# Antibody Fv variants against a Sushi domain of human herpesvirus 8 complement control protein

Target, the Sushi domain: KSCPNPGEIQNGKVIFHGGQDALKYGANISYVCNEGYFLVGREYVRYCMIGASGQMAWSSSPPFCEK

Starting Fv: VH: EVQLVESGGGLVQPGGSLRLSCAASGFTVSDDNMNWVRQAPGKGLEWVGEIFEKLASGTTHYAESVKGRFTISRDDSKNSLYLQMNSLKTEDTAVYYCARLLKIEKERGTYKFAFDPWGQGTTVTVSS VL: DIVMTQTPLSLSVTPGQPASISCKSSQSLVSYNGKNYLNWVLQKPGQSPQRLIYEASTRFSGVPDRFSGSGSGTDFTLKISRVEAEDVGVYYCMQLYYRVTFGQGTKLEIK

The site centers on the target's loop from Gly41 to Tyr44. Both antibody chains surround Arg42, while the light chain takes Glu43 and the heavy chain takes Tyr44. Phe38 and Val40 form one flank, Tyr47 and Met49 another.

Antibody residues carry H: (heavy) or L: (light) and are numbered sequentially along each chain; target residues have no prefix. Every verdict on binding comes from a prediction, so structures and outcomes alike are computed, not measured. Each step modifies the running best, initially the starting Fv.

## Step 1: L:p.Arg99Gly

L:Arg99, in CDR-L3, lies against Phe38 and hydrogen-bonds to Arg42 through its backbone. Glycine comes out far behind in the prediction. No reliable pose emerges, so contacts cannot explain the loss; the loop may become too flexible in this background.

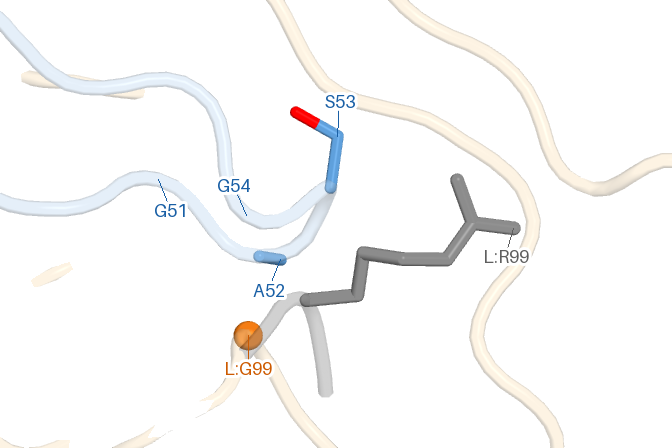
L:p.Arg99Gly near target Gly51 to Gly54, with the old binder laid onto the new pose (old side chain gray, new orange, target blue). These views use one predicted model apiece and draw its polar contacts as dashes; only those that persist from model to model count as bonds in the text.

## Step 2: H:p.Asn33Asp, H:p.Phe52Leu, L:p.Arg99Leu

H:Asn33 hydrogen-bonds to Tyr44, H:Phe52 covers Leu39 and Tyr44, and L:Arg99 meets Phe38 and Arg42. The calculation disfavors the trio. Aspartate trades Tyr44 for a salt bridge to Arg42, the leucines give up Leu39 and Phe38, and H:Glu53 leaves Tyr44. The new charge pair probably cannot repay these losses.

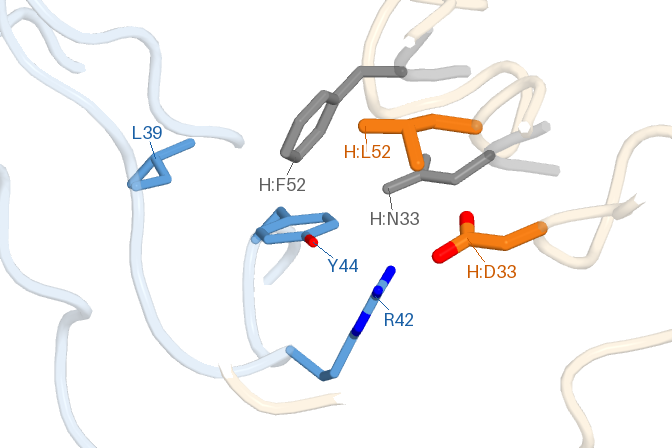
H:p.Phe52Leu and H:p.Asn33Asp beside Leu39, Arg42 and Tyr44.

## Step 3: H:p.Ala56Tyr, L:p.Tyr98Arg

H:Ala56 sits against Tyr44; L:Tyr98 touches Phe38 and Val40 and hydrogen-bonds to the Lys67 backbone. This pair is strongly disfavored, and its pose is uncertain. Tyrosine may not fit where alanine does, though neither change is isolated.

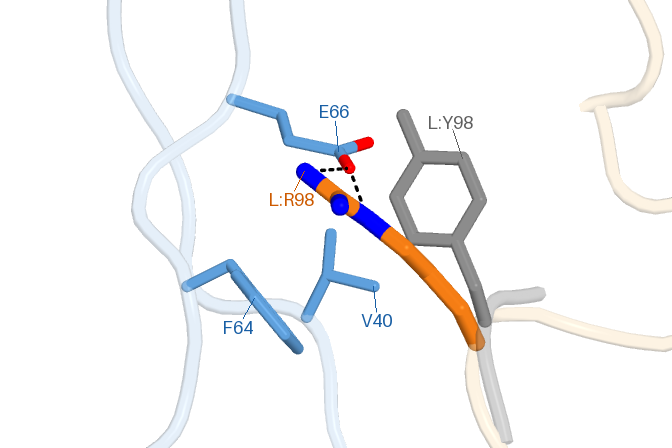
L:p.Tyr98Arg near Val40, Phe64 and Glu66, with the old binder laid onto the new pose.

## Step 4: H:p.Tyr111Phe, L:p.Tyr98Arg

H:Tyr111, in CDR-H3, rests on Tyr47, and L:Tyr98 meets Phe38, Val40 and Lys67. The pair comes out ahead in the prediction and becomes the running best. Phenylalanine keeps Tyr47, while arginine retains the nonpolar contacts and adds a salt bridge to Glu66. That bridge is a plausible source of the gain, although either change could contribute. Suspicion for step 3 now falls on H:Tyr56.

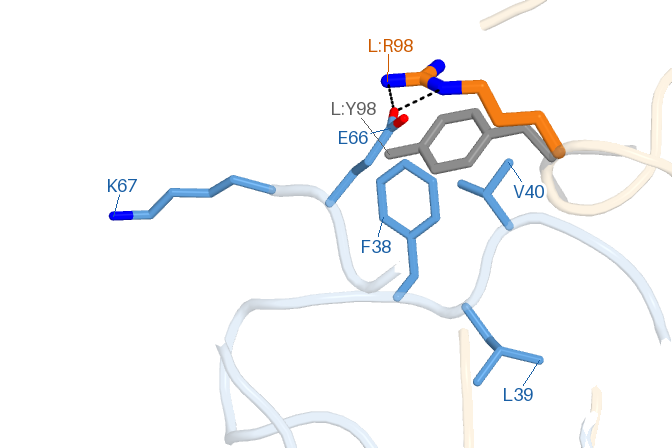
L:p.Tyr98Arg with Phe38, Val40, Glu66 and Lys67.

## Step 5: H:p.Phe113Gln, L:p.Lys35His, L:p.Leu96Asp

H:Phe113 touches Arg42 and Tyr44, L:Leu96 also flanks Arg42, and L:Lys35 pairs with Glu43. The prediction puts this variant far behind. Glutamine only grazes Arg42, histidine scarcely reaches Glu43, and aspartate keeps just the backbone bond. Stripping the nonpolar walls around Arg42 and losing the salt bridge probably both hurt.

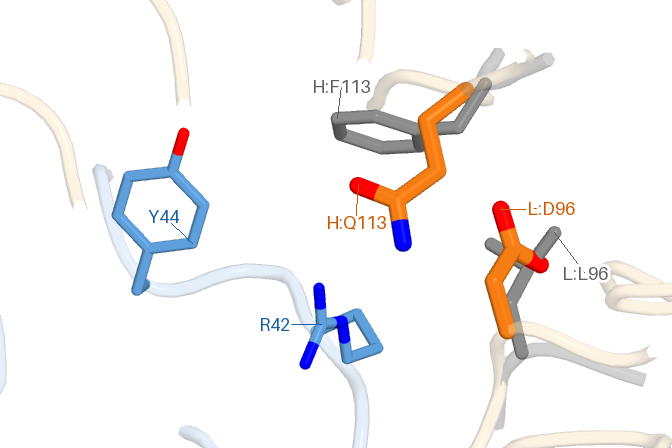
L:p.Leu96Asp and H:p.Phe113Gln with Arg42 and Tyr44.

## Step 6: H:p.Phe52Tyr

H:Phe52, in CDR-H2, spans Leu39 and Tyr44. Tyrosine comes out about level and is not kept. Its ring holds both contacts and it gains a hydrogen bond to Arg42, perhaps offset by L:Leu96 losing its packing there.

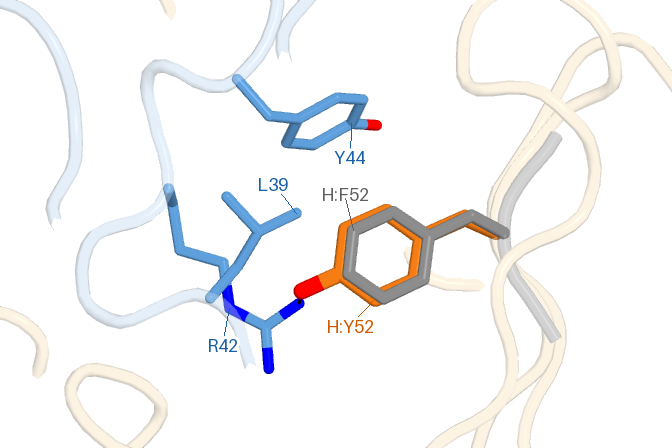
H:p.Phe52Tyr among Leu39, Arg42 and Tyr44.

## Step 7: L:p.Arg99Gly

L:Arg99 still contacts Phe38 and Arg42, but now neighbors L:Arg98. The calculation finds little difference, and the running best stands. Glycine keeps the backbone bond and H:Trp47 meets Phe38, although the Glu66 bridge goes. The contrast with step 1 suggests that glycine's cost depends on the surrounding sequence.

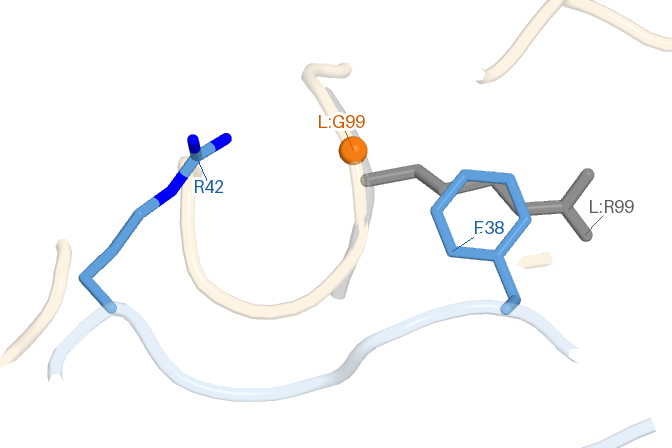
L:p.Arg99Gly beside Phe38 and Arg42.

## Step 8: H:p.Asn33Val, H:p.Ser57Trp, L:p.Tyr37Trp

H:Asn33 bonds to Tyr44, H:Ser57 skims Ile15 and Val32, and L:Tyr37 touches Arg42 while bonding to Glu43. Together the changes are heavily disfavored. The pose shifts: H:Trp57 reaches His17, L:Trp37 covers the central loop without the hydrogen bond, and H:Val33, H:Glu53 and H:Ala56 all lack their Tyr44 contacts. Added bulk apparently cannot replace those interactions.

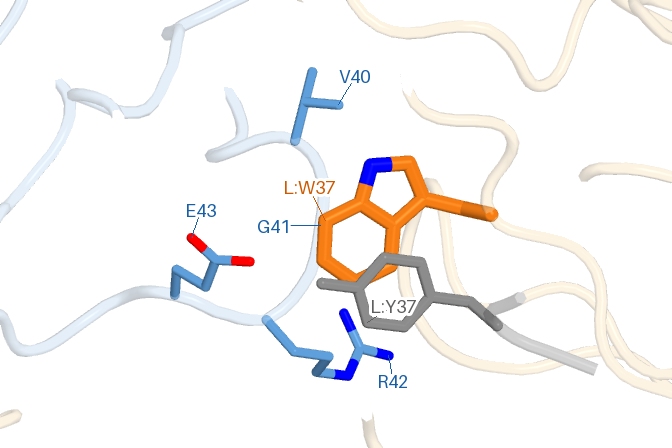
L:p.Tyr37Trp alongside target Val40 to Glu43.

## Step 9: H:p.Glu53Tyr

H:Glu53 lies against Tyr44 and hydrogen-bonds to it. Tyrosine falls far behind in the prediction. With no dependable pose, the cause can only be inferred: a lost carboxylate, an oversized ring, or both.

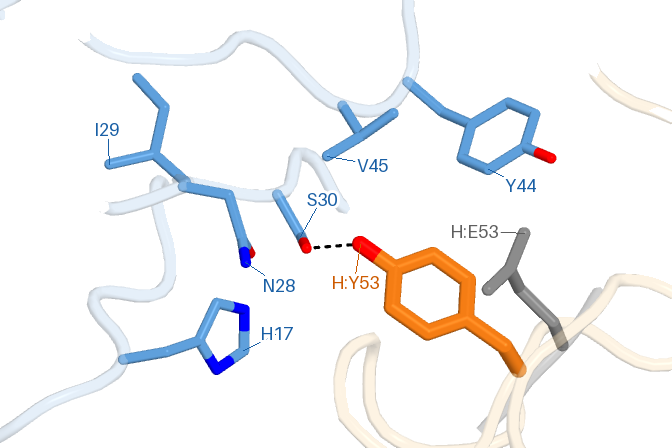
H:p.Glu53Tyr near His17, Asn28, Tyr44 and Val45.

## Step 10: H:p.Leu55Trp, L:p.Tyr32Gln, L:p.Arg99Ile

H:Leu55 touches His17 and Val45, with backbone bonds to His17 and Ser30. L:Tyr32 rests on Ser61, and L:Arg99 meets Phe38 and Arg42. The combination comes out behind. Tryptophan loses Val45 and the His17 bond, and glutamine hardly reaches Ser61. Isoleucine preserves arginine's contacts, so the other two changes seem likelier causes.

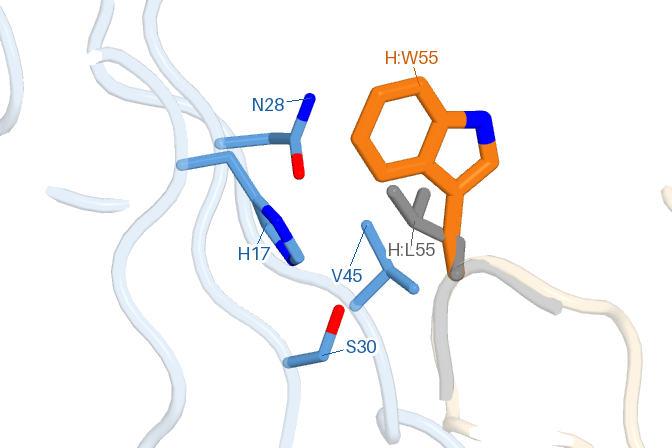
H:p.Leu55Trp with His17, Asn28, Ser30 and Val45.

## Step 11: L:p.Tyr32Ser

L:Tyr32, in CDR-L1, leans on Ser61. The calculation slightly favors serine, which enters the running best. It only brushes Ser61, so the contacts do not explain the gain; the ring appears dispensable.

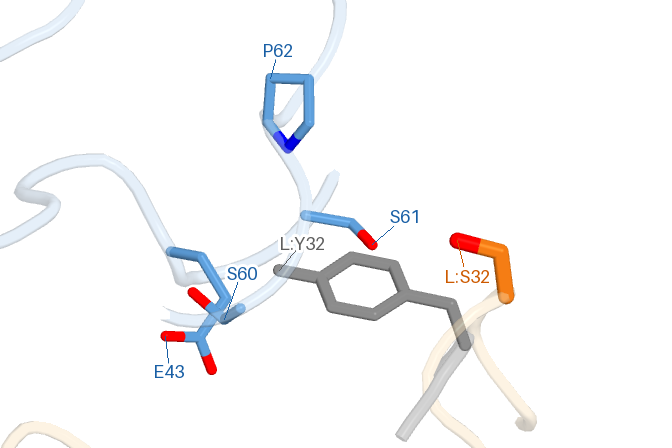
L:p.Tyr32Ser near Glu43, Ser60, Ser61 and Pro62.

## Step 12: H:p.Gly109Phe, L:p.Asn33Ser, L:p.Arg99Gly

H:Gly109 makes only glancing contact with Tyr47, Met49 and Ser59, as does L:Asn33 with Glu43 and Ser60. L:Arg99 meets Phe38 and Arg42. This set comes out slightly ahead, and all three changes are carried forward. Phenylalanine covers Gly26, Tyr47 and Met49, serine hydrogen-bonds to Glu43, and glycine keeps its Arg42 bond as H:Trp47 takes up Phe38. L:Ser32 also bonds to Ser61. Burying more nonpolar surface may help, but no single change can be credited.

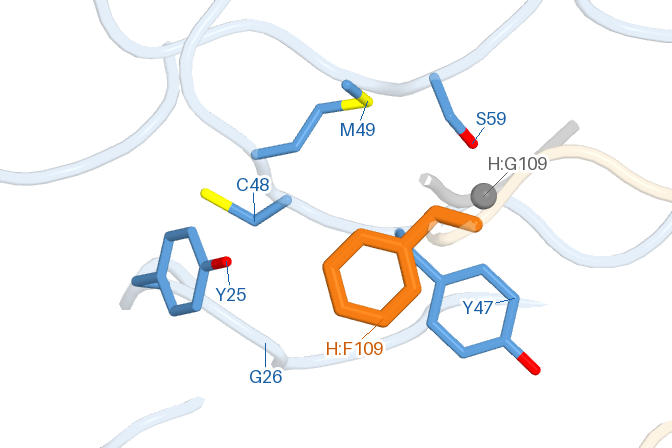
H:p.Gly109Phe with Gly26, Tyr47, Met49 and Ser59.

## Step 13: L:p.Ser32Asn

L:Ser32 now hydrogen-bonds to Ser61. Asparagine roughly ties in the prediction, so serine stays. The bond disappears, suggesting that it contributes little.

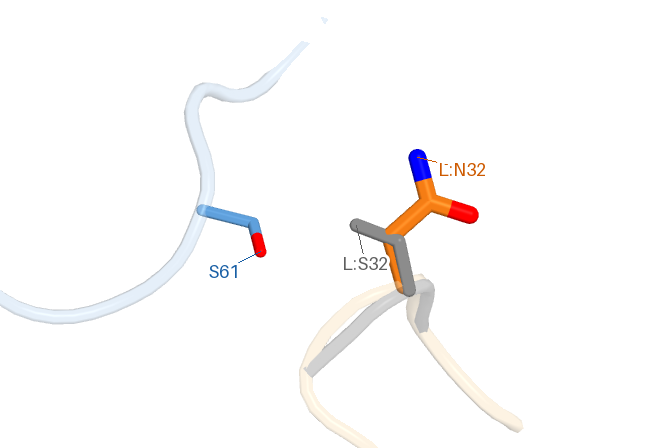
L:p.Ser32Asn beside Ser61.

## Step 14: L:p.Gly99Tyr

L:Gly99 offers Arg42 a backbone hydrogen bond. Tyrosine is disfavored by the calculation. It keeps that bond and reaches Phe38, but H:Trp47 loses Phe38 and H:His61 loses its bond to the Leu39 backbone. The ring probably crowds these framework residues.

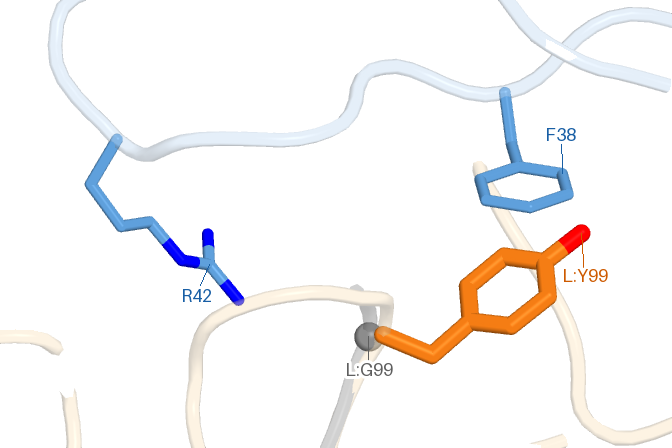
L:p.Gly99Tyr with Phe38 and Arg42.

## Step 15: H:p.Phe109Tyr, L:p.Lys35Asn, L:p.Leu96Ile

H:Phe109 covers Gly26, Tyr47 and Met49, L:Lys35 pairs with Glu43, and L:Leu96 flanks Arg42. The prediction is essentially unchanged, as is the running best. Tyrosine retains Tyr47 and Met49, asparagine hydrogen-bonds to Glu43, and isoleucine keeps the backbone bond. These replacements seem to preserve enough of each role, perhaps helped by new bonds from L:Ser33 to Ser61.

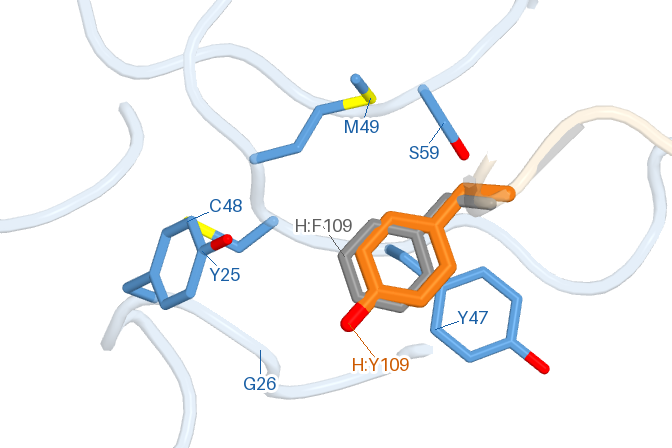
H:p.Phe109Tyr near Gly26, Tyr47 and Met49.

## Step 16: H:p.Phe109Gly, L:p.Arg98Trp

H:Phe109 occupies the Tyr47 flank, while L:Arg98 lies across Phe38 and Val40 and pairs with Glu66. The variant comes out behind. Glycine leaves its flank nearly untouched, and tryptophan meets Val40 and Phe64 but forfeits Phe38 and the salt bridge. Either loss could be responsible.

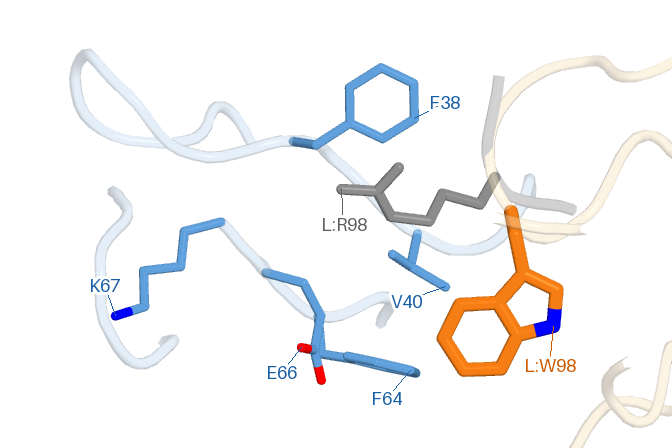
L:p.Arg98Trp among Phe38, Val40, Phe64 and Glu66.

## Step 17: H:p.Phe52Pro, H:p.Arg108Tyr

H:Phe52 contacts Leu39 and Tyr44, and H:Arg108 hydrogen-bonds to Tyr25. The calculation strongly disfavors the pair. Proline keeps only Tyr44, and tyrosine moves to the target's Ala52. Both H:Asn33 and H:Glu53 lose their Tyr44 bonds, though H:Glu50 gains one, suggesting that proline distorts the pocket.

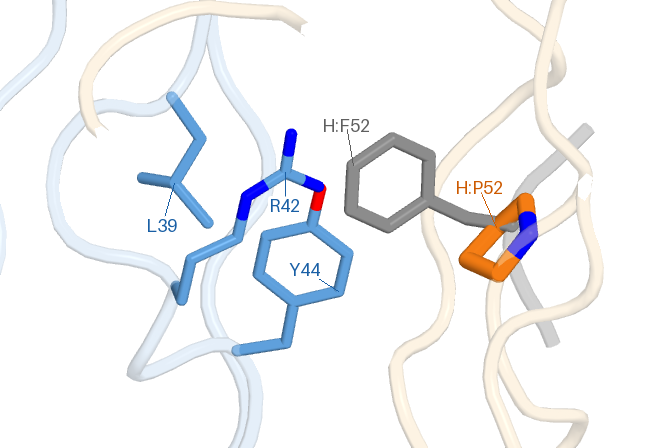
H:p.Phe52Pro beside Leu39, Arg42 and Tyr44.

## Step 18: H:p.Phe111Ile

H:Phe111 rests against Tyr47. Isoleucine finishes about even in the prediction and is not adopted. It makes the same contact, so nonpolar bulk may matter more here than a ring.

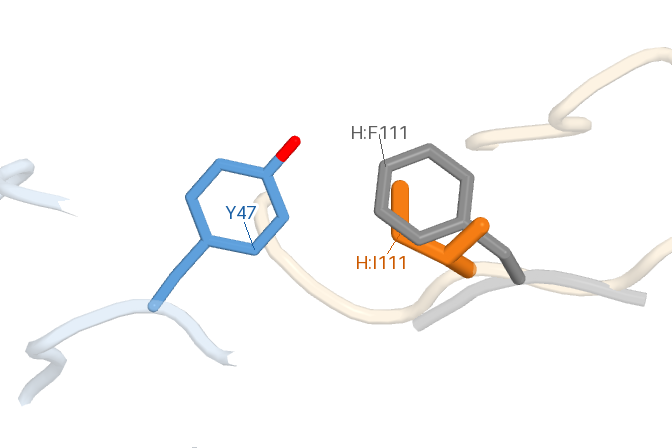
H:p.Phe111Ile next to Tyr47.

## Step 19: L:p.Arg98Val

L:Arg98 engages Phe38, Val40 and Glu66. Valine comes out behind in the prediction. It keeps the nonpolar contacts but cannot form the salt bridge, which supports a role for the charge, although hydrogen bonds to Leu39, Glu43 and Ser61 also vanish elsewhere.

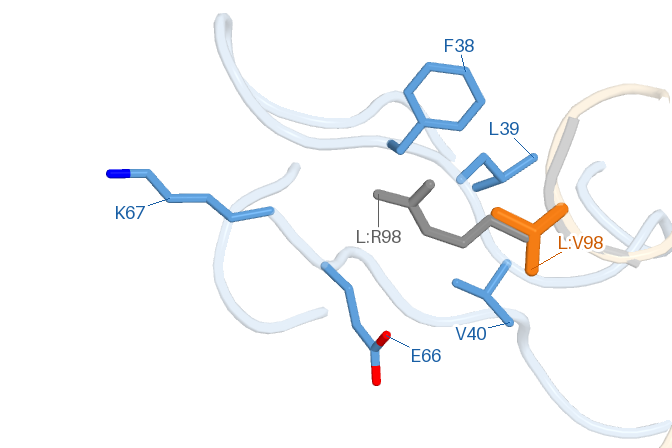
L:p.Arg98Val with Phe38, Val40 and Glu66.

## The resulting design

The overall best is the design from step 12: VH: EVQLVESGGGLVQPGGSLRLSCAASGFTVSDDNMNWVRQAPGKGLEWVGEIFEKLASGTTHYAESVKGRFTISRDDSKNSLYLQMNSLKTEDTAVYYCARLLKIEKERFTFKFAFDPWGQGTTVTVSS VL: DIVMTQTPLSLSVTPGQPASISCKSSQSLVSSSGKNYLNWVLQKPGQSPQRLIYEASTRFSGVPDRFSGSGSGTDFTLKISRVEAEDVGVYYCMQLYRGVTFGQGTKLEIK

It carries H:p.Gly109Phe, H:p.Tyr111Phe, L:p.Tyr32Ser, L:p.Asn33Ser, L:p.Tyr98Arg and L:p.Arg99Gly. It comes out far ahead of the starting Fv in the prediction, with a confidently modelled interface.

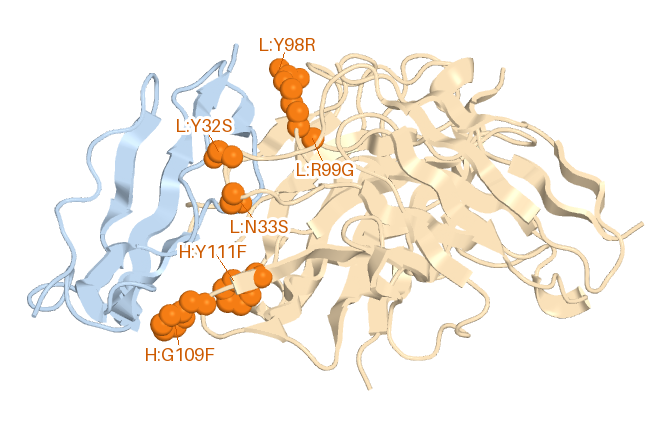
The final complex, with the target pale blue, the binder pale orange and side chains that differ from the start as orange spheres.

## What this target wants

The predictions favor enclosing Arg42 and Tyr44. For Tyr44, that means hydrogen-bonding partners at H:Asn33 and H:Glu53, an aromatic ring at H:52 and probably a small residue at H:56. For Arg42, it means the acid H:Glu50, backbone bonds from L:96 and L:99, and nonpolar walls from H:Leu101, H:Phe113, L:Tyr37 and L:Leu96. Neighboring Glu43 takes hydrogen-bond donors from CDR-L1, and a charge at L:35 appears optional.

On the flanks, the calculations favor arginine at L:98, which combines nonpolar contact with a bridge to Glu66. They also lean toward an aromatic residue at H:109, though it is only tested alongside other changes. H:111 accepts phenylalanine or isoleucine, and a small polar residue suffices at L:32.

Predicted binding suffers with tyrosine at H:53 or L:99, and with combinations that loosen the Tyr44 pocket or make the walls around Arg42 polar. Glycine at L:99 needs care, since it is tolerated only in designs that already carry L:Arg98 and H:Phe111.